# Mutating a minibinder against a pyridoxamine 5'-phosphate oxidase family protein

The target is a pyridoxamine 5'-phosphate oxidase family protein from Eubacteriales.

Target sequence: MEELNFIALSNEIEEILKSQENIVLATCANNHVTARIINHINDGLTILFSTSRNSEKVEQIEQNPYVALAIGNLKIEAVAELFGHPKGHSLFLKEYPKKFPYLGEIYPENPNDLLIIAHPVKISLFKFMGKPCEDVLEMKNKRAYRRELN

Starting binder: SEREERAELARQLLQMMDALEQNPLSSASPPIQAKIRQIRSLLAGDLADVTEDELREARRIARSIFNGS

All structures and outcomes here are a model's predictions, and none has been verified by experiment.

## Round 1: N67->L

Binder N67, on helix 4, rests against target T51, and its backbone hydrogen-bonds to target T51, S52 and K57. What does leucine do here?

Prediction: Binding is improved, and this design becomes the parent for the next mutations. L67 keeps the same contacts, while binder R59 and R63 shift along the target's 101–104 loop. Leucine may suit the helix better, or cost less to bury.

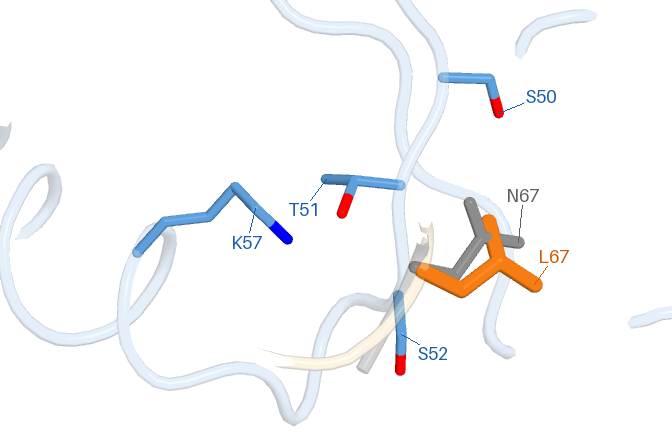
N67->L near target T51, S52 and K57, with the old side chain gray, the new one orange and target residues blue. Dashes in these pictures mark polar contacts in a single prediction; the description keeps to bonds found in a majority of the models.

## Round 2: L9->F

Binder L9, on helix 1, touches target P101. How does an aromatic ring compare?

Prediction: Binding is reduced. F9 also reaches target Y102, but binder R59 loses its hydrogen bonds to target L103 and G104, bonding to Y102 instead. The ring may nudge the binder out of position.

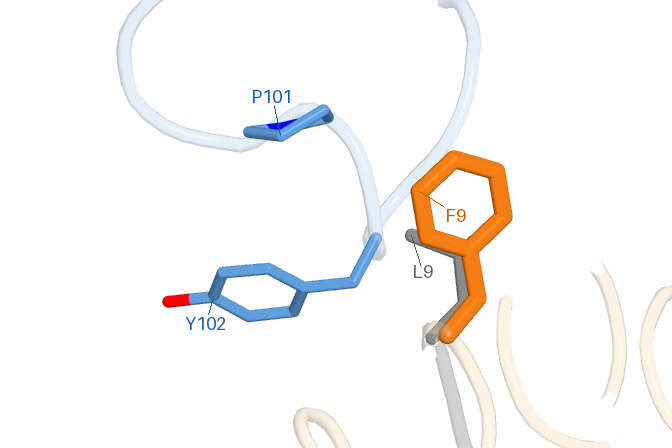
L9->F beside target P101 and Y102.

## Round 3: L13->I and L67->N

Binder L13 grazes target Y102, and L67 lies against target T51. What follows from branching the first differently and restoring asparagine at the second?

Prediction: The design is far less likely to bind. I13 meets Y102 and N67 keeps the backbone bonds, but binder R59 loses its bonds to target L103 and G104. Undoing round 1 probably contributes, though isoleucine's share is unknown.

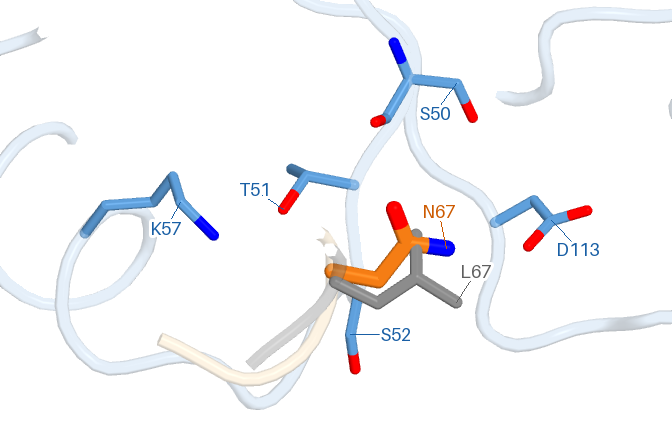
L67->N near target T51, S52 and K57.

## Round 4: R63->N

Binder R63, on helix 4, lies along target G104 and I106 and forms a salt bridge with target D113. Can a short, neutral side chain do its job?

Prediction: Binding is reduced. N63 hydrogen-bonds to the backbone of target L103, but the salt bridge and packing are gone. Arginine's reach and charge probably both matter.

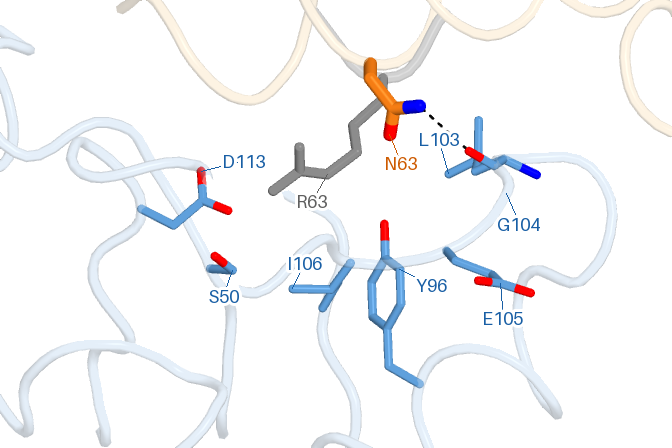
R63->N near target L103, G104, I106 and D113.

## Round 5: L20->K

Binder L20, on helix 1, only brushes target N22 and I37. What happens with lysine?

Prediction: Binding is sharply reduced, and the model cannot place the binder reliably. Such light contacts do not explain this; the leucine may support the binder's own fold.

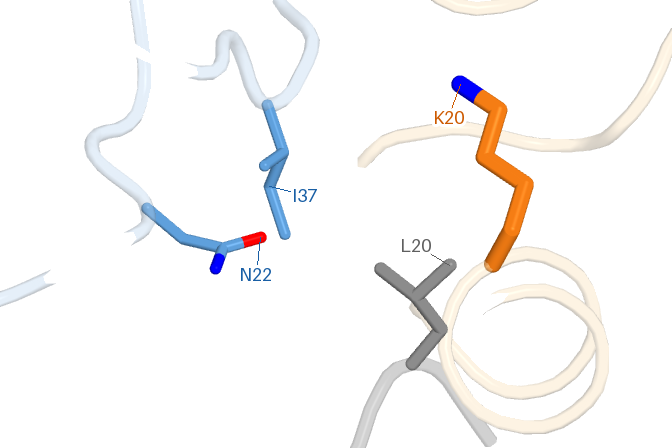
L20->K near target N22 and I37.

## Round 6: G68->D

Binder G68, in the tail, hydrogen-bonds through its backbone to target K57. Does an acid near that lysine make a difference?

Prediction: Binding is essentially unchanged, and the parent stays. D68 skims target S52 and S55 without forming a salt bridge. The backbone bonds from binder positions 68 and 69 to K57 disappear, apparently at little net cost.

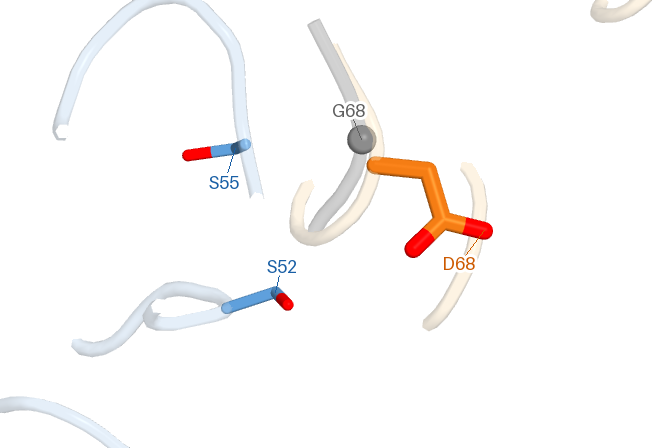
G68->D beside target S52 and S55.

## Round 7: R63->I and L67->M

Binder R63 pairs with target D113, while L67 sits on target T51. How do isoleucine and methionine fare in their places?

Prediction: The design is less likely to bind. I63 touches target L103, and M67 extends to target S50. The missing salt bridge is a plausible cause, as in round 4, although the mutations cannot be judged separately.

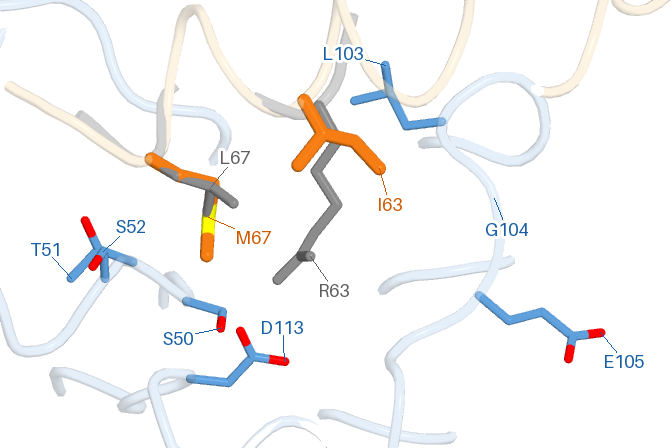
R63->I and L67->M near target S50, T51, L103 and D113.

## Round 8: Q12->D

Binder Q12, on helix 1, leans on target Y102. What does a shorter, acidic side chain change?

Prediction: Binding stays about the same, so glutamine is kept. D12 still touches Y102, suggesting that this contact does not need the amide.

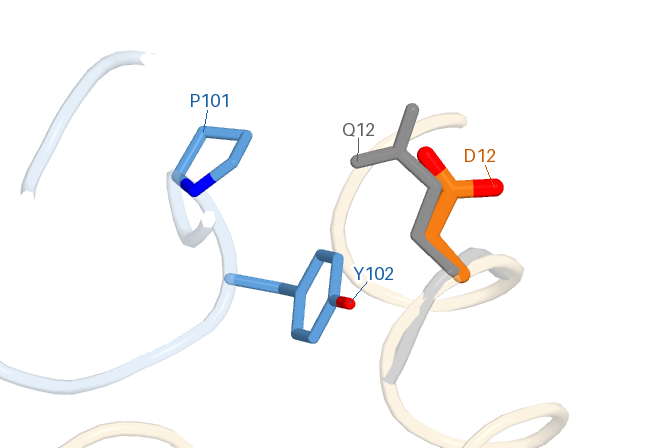
Q12->D beside target P101 and Y102.

## Round 9: L20->F and R59->H

Binder L20 lightly contacts target N22 and I37. Binder R59, on helix 4, lies over target Y102 and L103 and hydrogen-bonds to the backbone of target P101, L103 and G104. What if both become rings?

Prediction: Binding is greatly reduced, with no dependable arrangement of the complex. Histidine probably cannot span the loop as arginine does, but the change at position 20 could also be responsible.

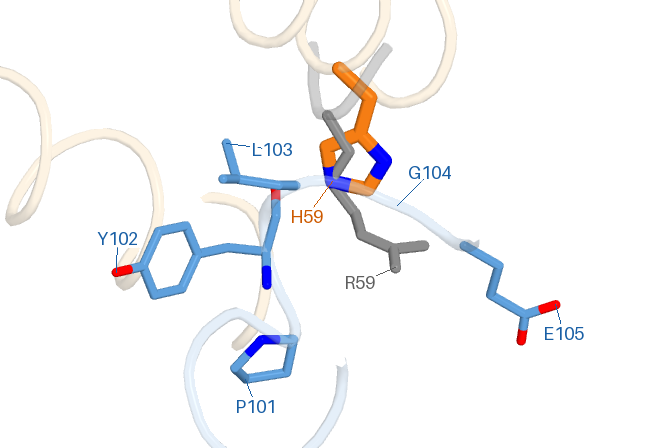
R59->H beside target P101, Y102, L103 and G104.

## Round 10: L13->M

Binder L13 sits just within reach of target Y102. How does flexible methionine compare?

Prediction: By the model, the design is less likely to bind. M13 rests on Y102, but binder R59 trades its bonds with target L103 and G104 for bonding to Y102. Closer contact here may disturb the neighboring fit.

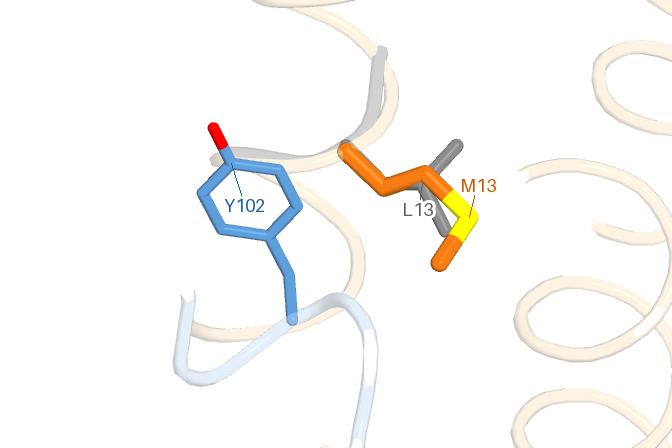
L13->M beside target Y102.

## Round 11: Q12->V and L25->S

Binder Q12 touches target Y102, and L25, on helix 2, covers target V24, R36 and I37. What comes of two smaller side chains?

Prediction: Binding falls steeply, and the binder's placement becomes uncertain. Serine likely leaves the hydrophobic strand surface uncovered. Position 12 tolerated aspartate, but valine fits helices poorly and may contribute.

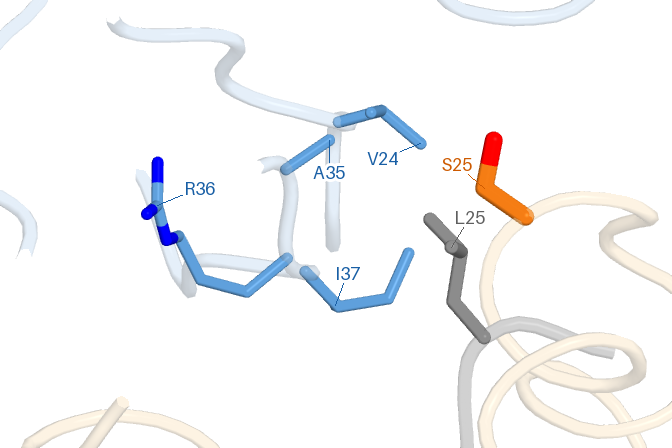
L25->S near target V24, R36 and I37.

## Round 12: R59->W and L67->Q

Binder R59 bonds to the backbone of the target's 101–104 loop, and L67 contacts target T51. What do tryptophan and glutamine bring?

Prediction: The design is much less likely to bind, and no trustworthy complex emerges. Tryptophan lacks arginine's flexible hydrogen bonding, and glutamine makes position 67 polar again. Either could be the cause.

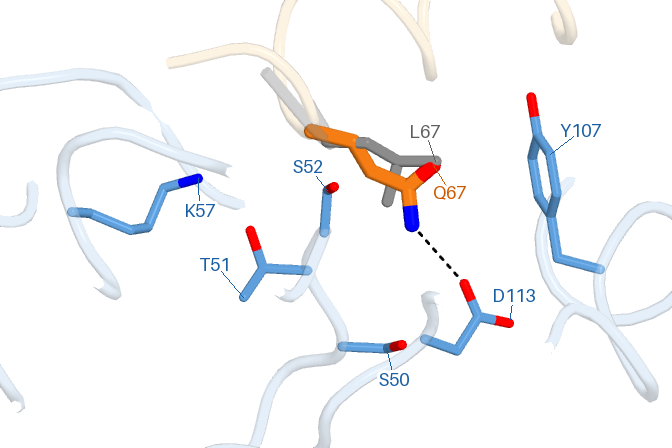
L67->Q near target T51, S52 and K57.

## Round 13: F66->W and G68->A

Binder F66, on helix 4, nestles against target I37, I38, N39 and L103, while G68 bonds to target K57. What is the effect of enlarging both?

Prediction: Binding is strongly reduced. W66 keeps its neighbors and adds a hydrogen bond to N39, but binder positions 67 through 69 lose their backbone bonds to K57. Since position 68 accepted aspartate, the bulky indole is the likelier, though unproven, cause.

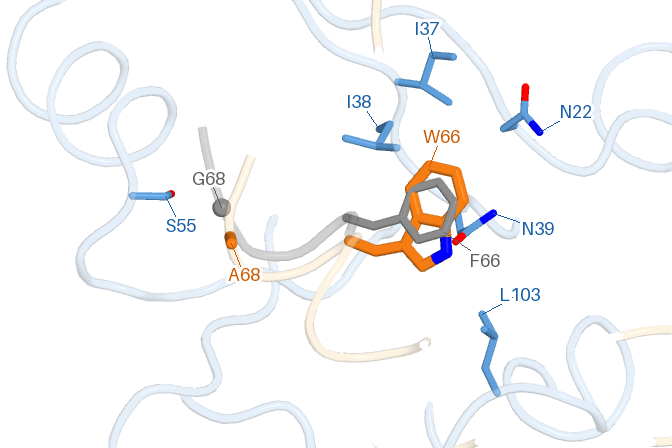
F66->W and G68->A near target I37, N39, S55 and L103.

## Round 14: A19->F

Binder A19, on helix 1, makes no consistent contact with the target. What does phenylalanine do here?

Prediction: The design is more likely to bind and becomes the parent. F19 reaches target N22 and I37, probably covering surface that alanine leaves exposed.

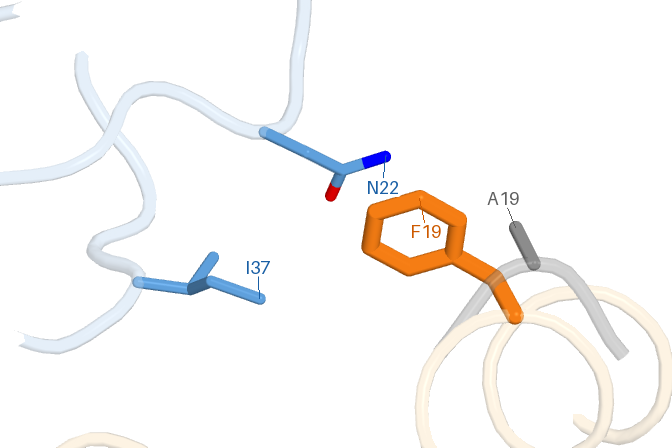
A19->F beside target N22 and I37.

## Round 15: L13->F

In the new parent, binder L13 sits against target Y102. How does a ring fare next to that tyrosine?

Prediction: Binding is greatly reduced. F13 still touches Y102, but binder R59 loses its bonds to target P101, L103 and G104, bonding to Y102 instead. As with methionine, a departure from leucine's shape seems to unsettle that network.

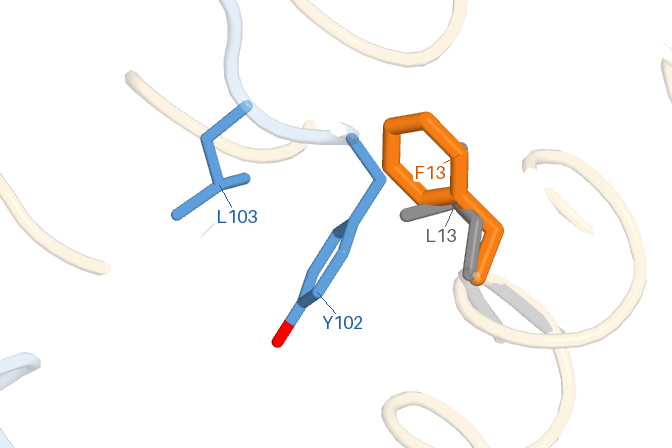
L13->F beside target Y102 and L103.

## Round 16: R63->Y and S69->N

Binder R63 pairs with target D113 and now also hydrogen-bonds to target S50. The backbone of binder S69 bonds to target R36 and K57. How do tyrosine and asparagine compare?

Prediction: The model finds binding far less likely. Y63 keeps a bond to S50 and touches target Y96, while N69 still bonds to R36 and K57. Losing the salt bridge again is a likely factor, though not isolated here.

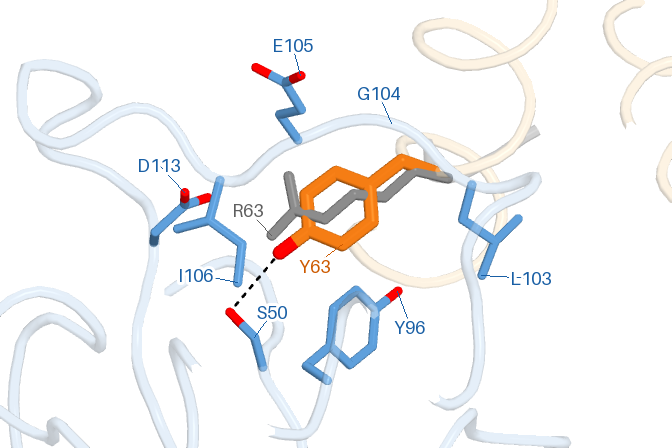
R63->Y near target S50, Y96, G104 and D113.

## Round 17: F19->Y and L25->F

Binder F19 touches target N22 and I37, and L25 now lies on target V24, A35 and R36. What happens with a hydroxyl on the first and a ring at the second?

Prediction: Binding is sharply reduced. Y19 loses I37, while F25 gains it and leaves R36. The two rings may crowd each other, but the contacts do not settle which mutation matters.

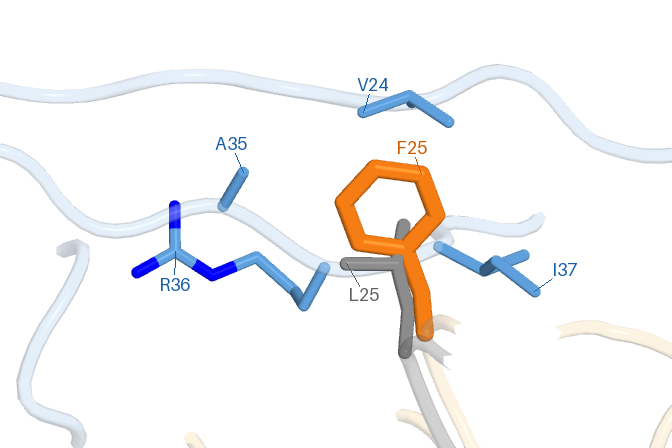
L25->F near target V24, A35, R36 and I37.

## Round 18: Q12->R and M16->R

Binder Q12 and M16, a turn apart on helix 1, both touch target Y102. What do two arginines do here?

Prediction: Binding is improved, making this the parent. R12 forms a salt bridge with target E21 and lies against target P101 and Y102. R16 hydrogen-bonds to the E21 backbone and to target N22, N39 and Y102. Long, positive side chains seem to suit this polar patch, though the credit belongs to the pair.

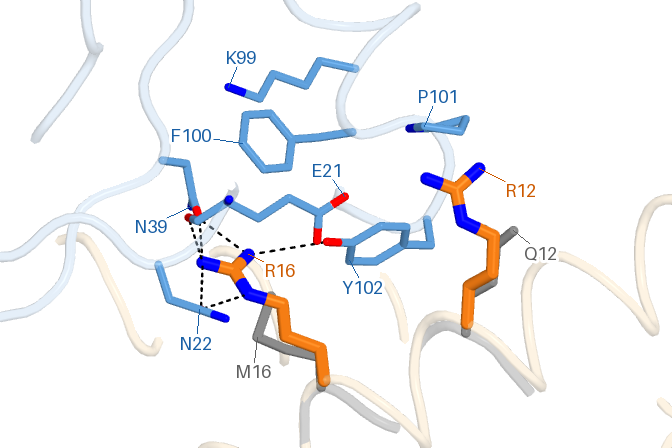
Q12->R and M16->R near target E21, N22, N39 and Y102.

## Round 19: L25->I

Binder L25 now contacts only target V24. Does its isomer behave differently?

Prediction: Binding is about unchanged, and leucine stays. I25 also reaches target A35 and I37 without clear benefit, suggesting that either medium-sized hydrophobic side chain serves.

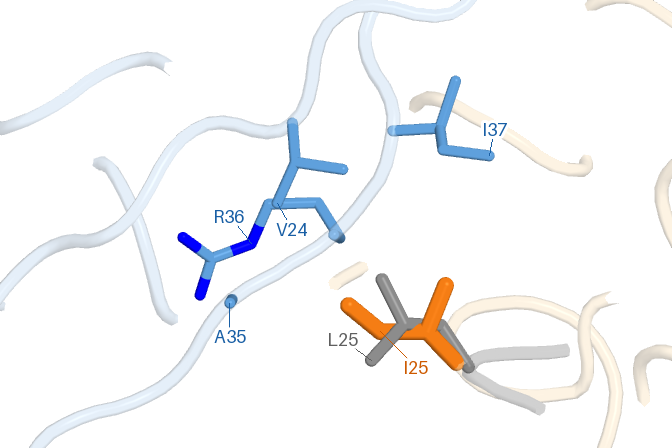
L25->I near target V24, A35 and I37.

## The best design

The round 18 design is the best overall, carrying Q12->R, M16->R, A19->F and N67->L. The model is confident of its interface and finds it far more likely to bind than the starting binder.

Final binder: SEREERAELARRLLQRMDFLEQNPLSSASPPIQAKIRQIRSLLAGDLADVTEDELREARRIARSIFLGS

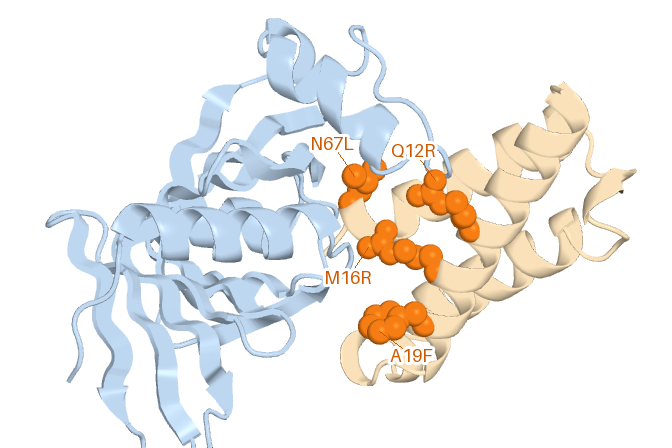
The final complex, with the target pale blue, the binder pale orange and side chains that differ from the start as orange spheres.

## What this target wants

The predictions favor arginines at the target's polar sites. Binder R12 and R16 together engage target E21 and its surroundings, R59 holds the backbone of the target's 101–104 loop, and R63 pairs with target D113. Every design replacing R59 or R63 fares worse, although only R63 is changed alone.

Elsewhere they favor hydrophobic side chains of fitting size: binder L9 and L13 beside target Y102, F19 at target N22, leucine or isoleucine at binder position 25 over target V24, and F66 against target I37 and N39. Leucine is preferred at binder position 67, whose backbone bonds to target T51, S52 and K57.

The predictions argue against rings at binder positions 9 and 13, methionine at 13 and lysine at 20. Serine or phenylalanine at 25 and tryptophan at 66 are also suspect, on evidence from paired mutations only. An added contact is no guarantee of better predicted binding, especially when it comes with a shift in R59's hold on the target loop.